Scientist: The starting design is a 73-residue minibinder: SADDRLDREFFEGFSNFNIGLQRVNDLRRAAAEGLGDPRRLRRLARRVLRRANRDFDRFLDFLIREEARIAAQ

Its target is an antibiotic biosynthesis monooxygenase: MYIVMNELHVSPEKKKMLHQRFGKASTNMANVKGCLEFMFLSNEQDDKKEIVFTKWASKEDYQNWLSSESFAKAHRNSASSEEQKPTANANELHTYELIHHFQGE

Predicted complex (target, then binder):
Amino acid sequence: MYIVMNELHVSPEKKKMLHQRFGKASTNMANVKGCLEFMFLSNEQDDKKEIVFTKWASKEDYQNWLSSESFAKAHRNSASSEEQKPTANANELHTYELIHHFQGE
Amino acid sequence: SADDRLDREFFEGFSNFNIGLQRVNDLRRAAAEGLGDPRRLRRLARRVLRRANRDFDRFLDFLIREEARIAAQ
């Protein structure tokens, strides 16, 4: 099994929207082949740090998902002509092979 | 519905962000494994990371504006 954690640094004004959208995203992830778990985690000690946790049957299933969803729609704000300042967000992606697992009741 | 469409767009934008971050990790790994000039590879990884963060932040701002427009209808 394969674990993917997106560590996000989110400003407070965007946090509510992210919580709402990721709450709905679990329905979409339930239809993705090989996606076994989805969790969205808020850090108790740092209210700007969030984690999107996903568990996959295999690394291949995760990579197949990325390939099926990859698209040149990354520029969704093209309707705005405003110049946006670069962010200094320290977002990270961490991937793990699952070595040991226990699932409780 | 318009809300369902925004959820699908959010999901796609998030997966594109994952692709960008995966590229950062691949470049960092190549630098650590000596598969090229490590200073150049780390410099490129920082540039890709800044671009991925900027694109995702712009995407989130777009979604916030779309939610506000829909709520005003």

How do they fit together?

Colleague: All structures and binding outcomes here are computed, with no experiment behind them. On binder helix 1, F10, F11 and F14 cover a largely hydrophobic surface including target L18, F22, M29 and W65, while binder N18 hydrogen-bonds to target N6 and Y62. Helix 2 lays L60 and I64 against target K14 and M17. Acidic residues on the binder pair with target K14, R21 and K24.

Scientist: With that as the reference, is the Q22M variant a tighter or a looser binder?

Colleague: Much tighter, by prediction. Binder Q22, on helix 1, only grazes target Y62, L93 and T95. Methionine settles against Y62 and L93, probably because a flexible, nonpolar chain suits the ring and the leucine better than an amide does. This becomes the reference.

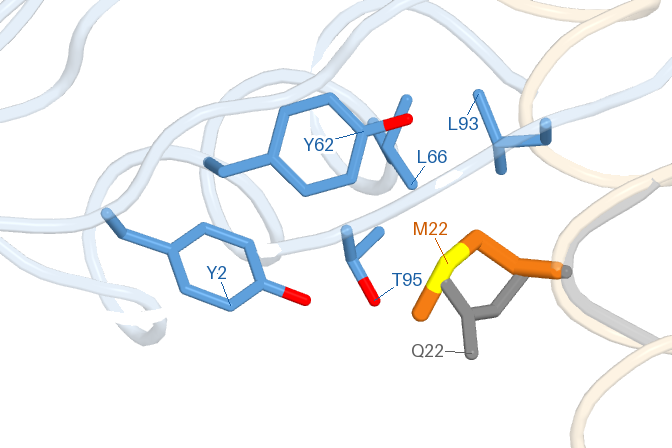
Q22M near target Y62 and L93, with the old side chain gray, the new one orange and target residues blue. These views use one predicted model apiece and draw its polar contacts as dashes; the text goes by what most predictions agree on, which may be fewer bonds.

Scientist: Is N53L/R54H/I64D expected to keep, gain or lose binding?

Colleague: Likely to lose a great deal, with no reliable placement on the target. In the reference, binder N53 hydrogen-bonds to target N91 and the A88 backbone, binder R54 brushes target Q84, and binder I64 meets target E13, K14 and M17. Leucine cannot make those side-chain bonds, and aspartate puts charge on a nonpolar contact, but the blame cannot be assigned to one change.

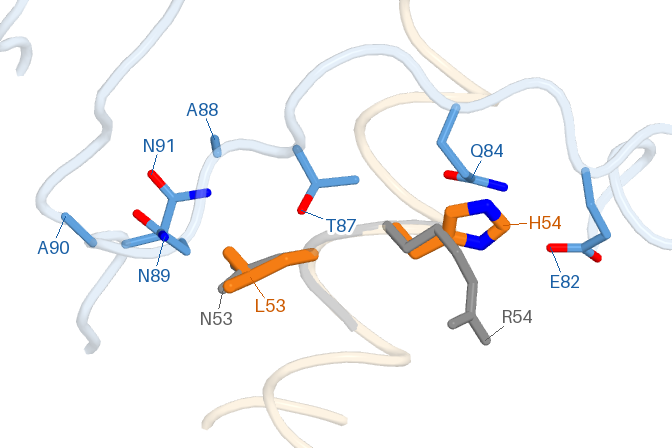
N53L/R54H laid onto the reference pose, near target Q84, A88 and N91.

Scientist: Does I64W retain, exceed or fall short of the reference's binding?

Colleague: It is predicted to fall short. Tryptophan still meets target K14 and M17 but leaves E13, and binder D57 loses its salt bridge to target K14. The large ring may fit this edge less comfortably, so isoleucine stays.

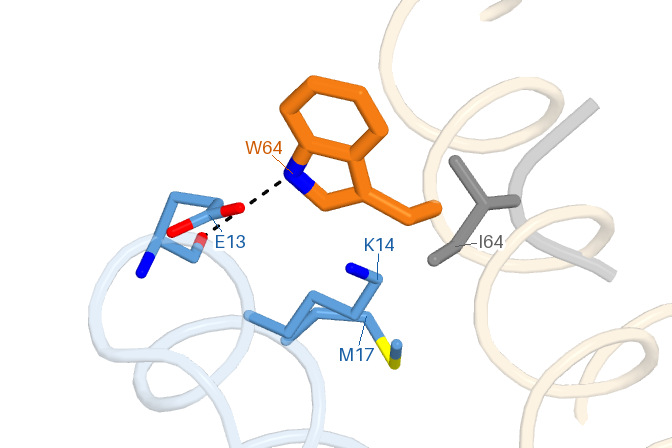
I64W beside target E13, K14 and M17.

Scientist: Is F17H tighter or looser than the reference?

Colleague: Tighter in the model. On helix 1, phenylalanine rests against target L8 and N91, whereas histidine hydrogen-bonds to N91. A polar ring plausibly suits that amide better. A salt bridge also appears between binder R28 and target E92. F17H is carried forward.

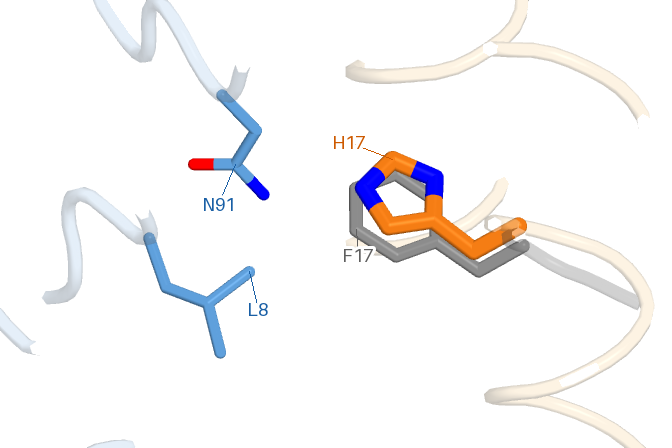
F17H with target L8 and N91.

Scientist: Should F14R keep, gain or lose binding?

Colleague: It is expected to lose heavily, and no dependable bound arrangement emerges. Binder F14 nestles among target N6, F22, V52 and W65. Burying a charge in that mostly nonpolar pocket is probably too costly.

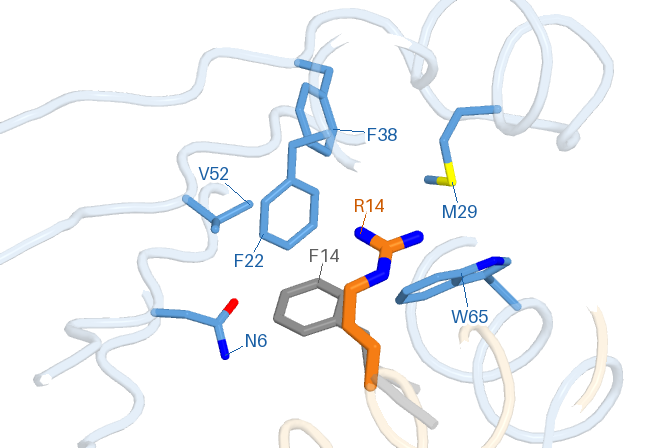
F14R laid onto the reference pose, among target N6, F22, V52 and W65.

Scientist: Does D7Q match the reference, exceed it or fall short?

Colleague: Its predicted binding exceeds it. Aspartate, early in helix 1, forms salt bridges with target R21 and K24. Glutamine trades these for hydrogen bonds to the backbones of both and to the side chains of target R21 and N28. An amide can donate as well as accept hydrogen bonds, which may matter more here than charge. The reference now carries D7Q/F17H/Q22M.

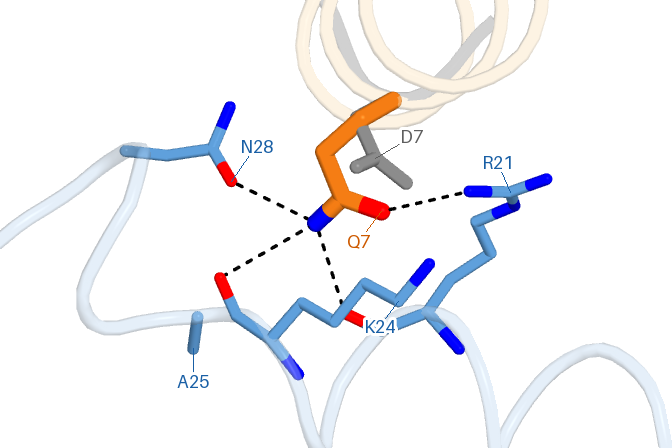
D7Q beside target R21, K24 and N28.

Scientist: Against that reference, is L21F tighter or looser?

Colleague: Far looser, as modelled. Binder L21 lies on the target strand at E92 and L93, and phenylalanine keeps both while adding target N91. The ring may be too bulky, though the contacts do not explain so large a drop.

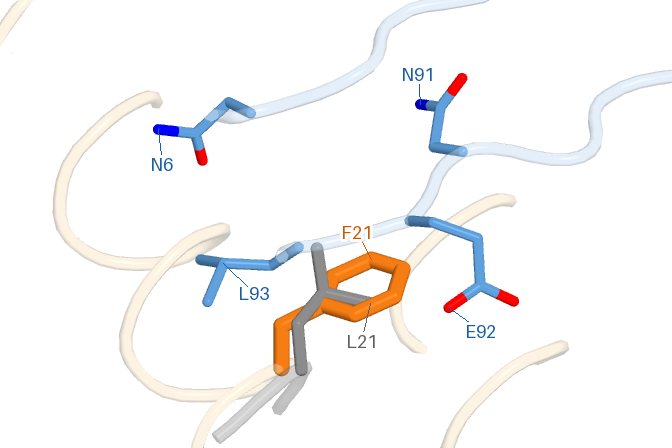
L21F against target N91, E92 and L93.

Scientist: Would you expect R51Q to keep, gain or lose binding?

Colleague: Likely to lose it. Binder R51, on helix 2, reaches target N77, while glutamine finds no lasting partner. The longer side chain may be needed to span the gap.

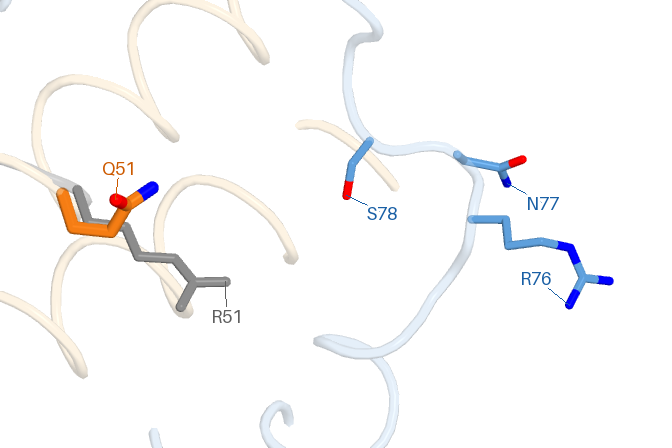
R51Q near target R76, N77 and S78.

Scientist: Does E12R retain, exceed or fall short of the reference's binding?

Colleague: It retains it, by prediction. Either side chain leans from helix 1 onto target F71, so the sign of the charge seems unimportant here. The reference keeps glutamate.

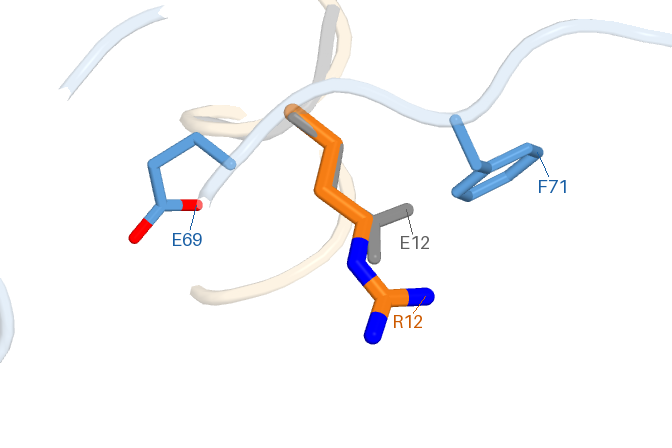
E12R near target E69 and F71.

Scientist: Is F11M/M22Q/F62W tighter or looser?

Colleague: Neither; computed affinity about matches the reference, which stays. Binder M11 keeps the phenylalanine's contacts with target A25, N28 and M29 but drops F22, F38 and W65. Binder Q22 leaves target Y62 and L93 to hydrogen-bond with Q63. Neither ring at binder position 62 engages the target steadily. Opposing effects could be cancelling.

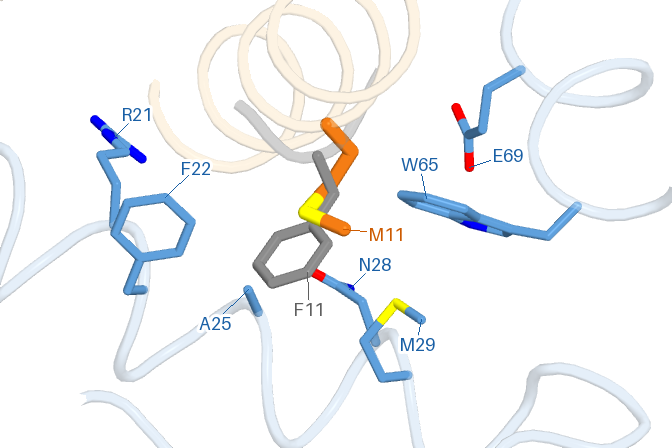
F11M near target A25, N28, M29 and W65.

Scientist: Is Q7D/F11M/M22Q expected to keep, gain or lose binding?

Colleague: Likely to lose much of it. Binder D7 regains a salt bridge to target R21 but lacks glutamine's hydrogen-bond network. Binder M11 meets target A25, M29 and W65, and binder Q22 again turns to target Q63. The contrast with the previous variant fits a preference for glutamine at position 7, although F62W is also absent.

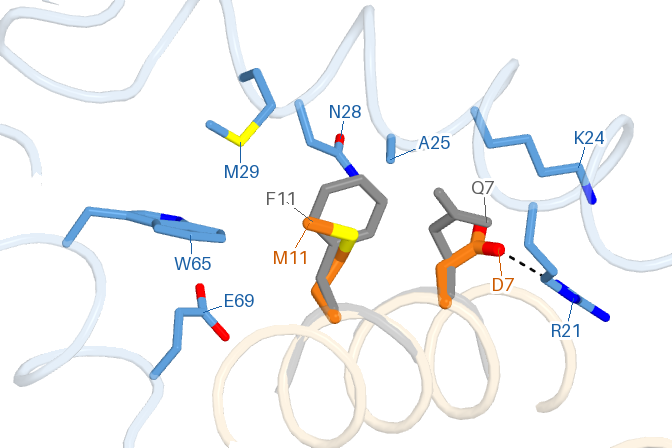
Q7D/F11M near target R21, K24, A25 and M29.

Scientist: Does S15R hold level with the reference, exceed it or fall short?

Colleague: Predicted binding holds level. Serine, on helix 1, hydrogen-bonds to the backbone of target L66 and touches E69. Arginine bonds to the backbones of target W65, L66 and S68, but immobilizing a long, charged chain may offset that gain. Serine stays.

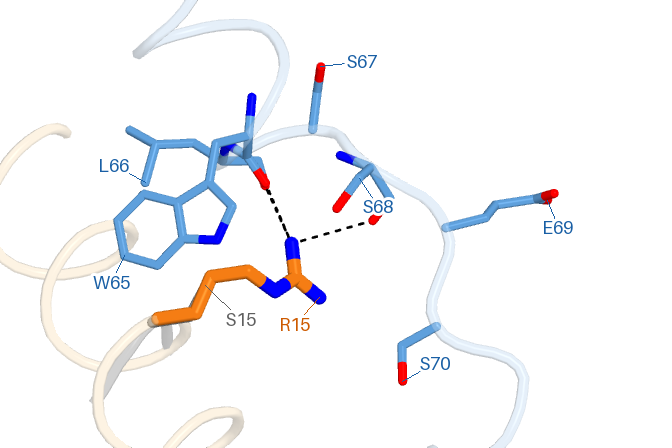
S15R beside target W65, L66, S68 and E69.

Scientist: Is N16S/I64W/E67W a tighter or a looser binder?

Colleague: Far looser by prediction, without a trustworthy pose. In the reference, binder N16 touches target S70, binder I64 meets target E13, K14 and M17, and binder E67 lies against target M17 while pairing with R21. I64W is unfavorable alone, and losing the salt bridge may compound it, but the other changes are not isolated.

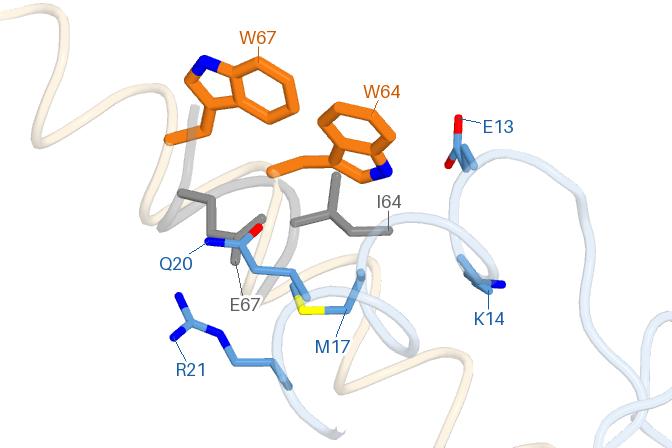
I64W/E67W laid onto the reference pose, near target K14, M17 and R21.

Scientist: Should M22Q alone keep, gain or lose binding?

Colleague: It is expected to lose binding. Glutamine rests on target L66 and gives up methionine's contacts with Y62 and L93. This suggests that F11M and F62W, jointly or singly, compensate for it in F11M/M22Q/F62W.

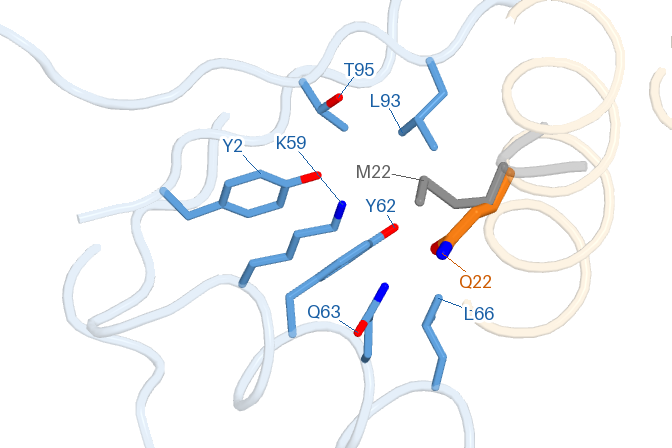
M22Q among target Y62, L66 and L93.

Scientist: Does L6Y retain, exceed or fall short of the reference's binding?

Colleague: It falls far short in the model. Leucine, near the start of helix 1, only skims target R21, and tyrosine skims R21 and N28. Neighboring binder Q7 loses its hydrogen bond to the target R21 side chain, so the ring may disturb that network, though the size of the loss is unexplained.

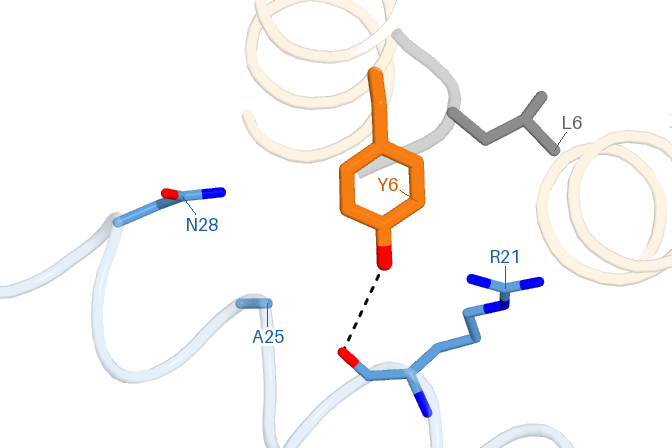
L6Y near target R21, A25 and N28.

Scientist: Is F11M/F56W/F62W tighter or looser than the reference?

Colleague: Predicted tighter, and it becomes the reference. Binder M11 sits on target A25, N28 and M29, giving up the aromatic contacts. On helix 2, W56 brushes target L18 and N91, where phenylalanine brushes only N91, and binder position 62 still has no steady partner. Binder L49 and N53 gain contact with target A90. The helices may settle differently, but no single change can take the credit.

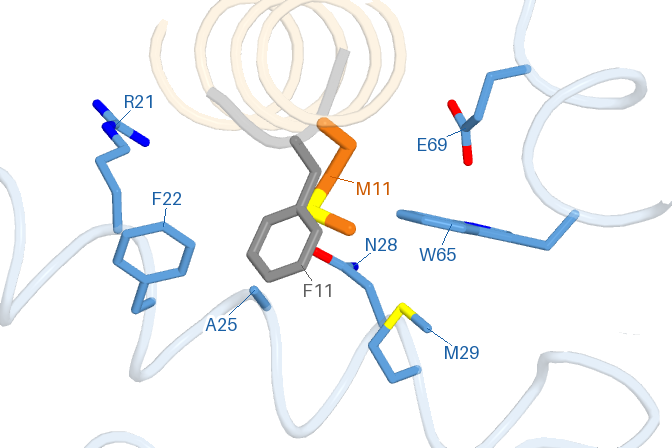
F11M beside target A25, N28 and M29.

Scientist: Is I64V expected to keep, gain or lose binding?

Colleague: Likely to keep it. Valine still touches target K14, although both it and binder L60 lose target M17. This edge apparently tolerates a smaller aliphatic residue. The reference is unchanged.

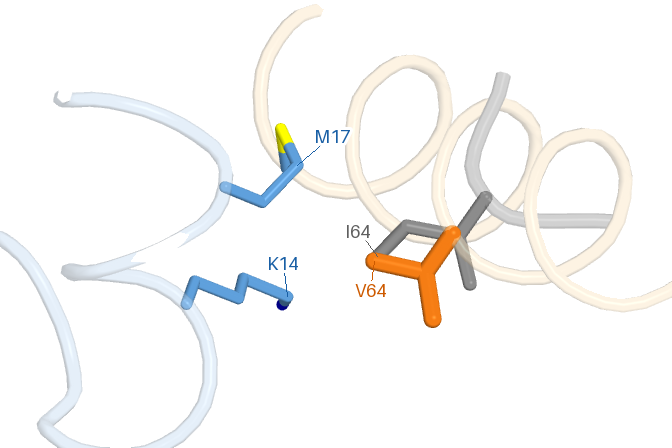
I64V with target K14 and M17.

Scientist: Does M22I match, exceed or fall short of the reference?

Colleague: Its computed binding falls far short. Isoleucine loses target Y62 and L93 and finds no stable replacement. The binder shifts, and its Q7, H17 and N18 lose hydrogen bonds to target N28, N91 and Y62, respectively. Hydrophobicity alone seems insufficient; the site probably needs methionine's unbranched reach.

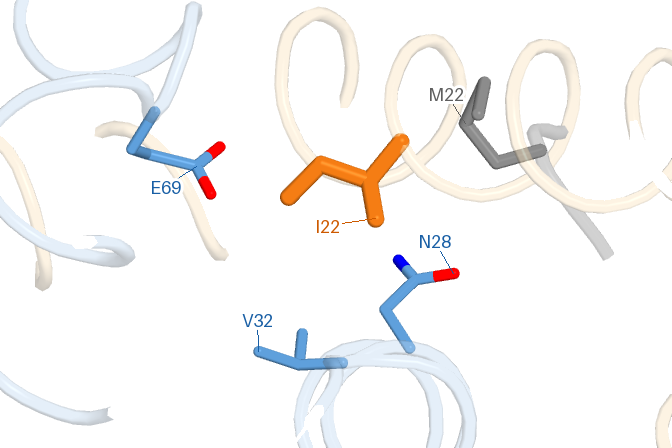
M22I with the old binder laid onto the new pose, showing target N28, V32 and E69.

Scientist: Is N16W tighter or looser?

Colleague: Neither; predicted affinity is about the same. Asparagine, on helix 1, grazes target loop residues F71 and A72, while tryptophan lies against F71. Added contact with this loop seems to bring little, so asparagine stays.

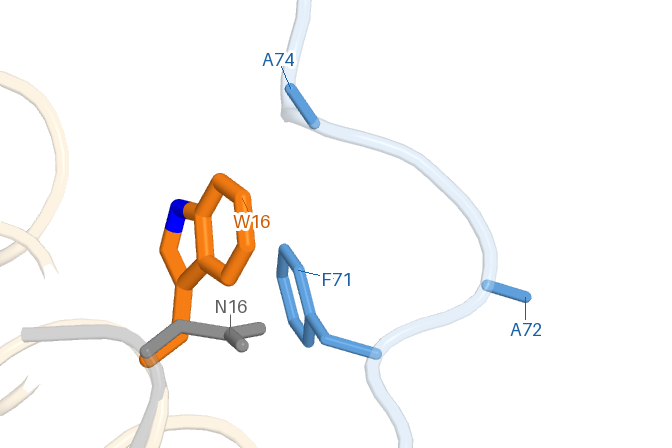
N16W near target F71, A72 and A74.

Scientist: Which design ranks best overall?

Colleague: The D7Q/F11M/F17H/Q22M/F56W/F62W variant, which has a confidently modelled interface and is predicted to bind far better than the start: SADDRLQREFMEGFSNHNIGLMRVNDLRRAAAEGLGDPRRLRRLARRVLRRANRDWDRFLDWLIREEARIAAQ

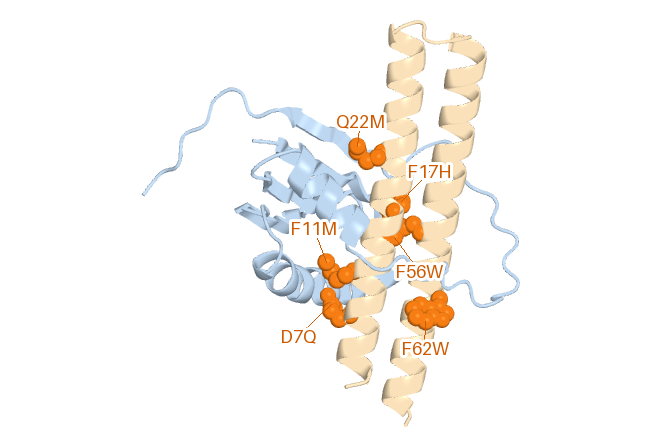
The final complex, with the target pale blue, the binder pale orange and side chains that differ from the start as orange spheres.

Scientist: What does this target want from a binder?

Colleague: The predictions favor a nonpolar center on helix 1. Binder F10 and F14 cover the surface around target F22, binder L21 lies along the strand, and methionine at binder position 22 reaches target Y62 and L93. Position 11 accepts phenylalanine, or methionine in the best design, where it comes with W56 and W62.

Around that center they favor hydrogen-bonding side chains: binder Q7 for target R21 and N28, and binder H17 for target N91. The best model also keeps binder N18 bonded to target N6 and Y62, binder N53 beside target N91, aliphatic residues at binder positions 60 and 64, and acidic partners for target K14, R21 and K24.

On the binder, the predictions argue against arginine at 14, isoleucine or glutamine at 22, aromatic bulk at 6, 21 or 64, and shortening R51 to glutamine. Positions 12, 15 and 16 tolerate larger side chains, but with no predicted gain in binding.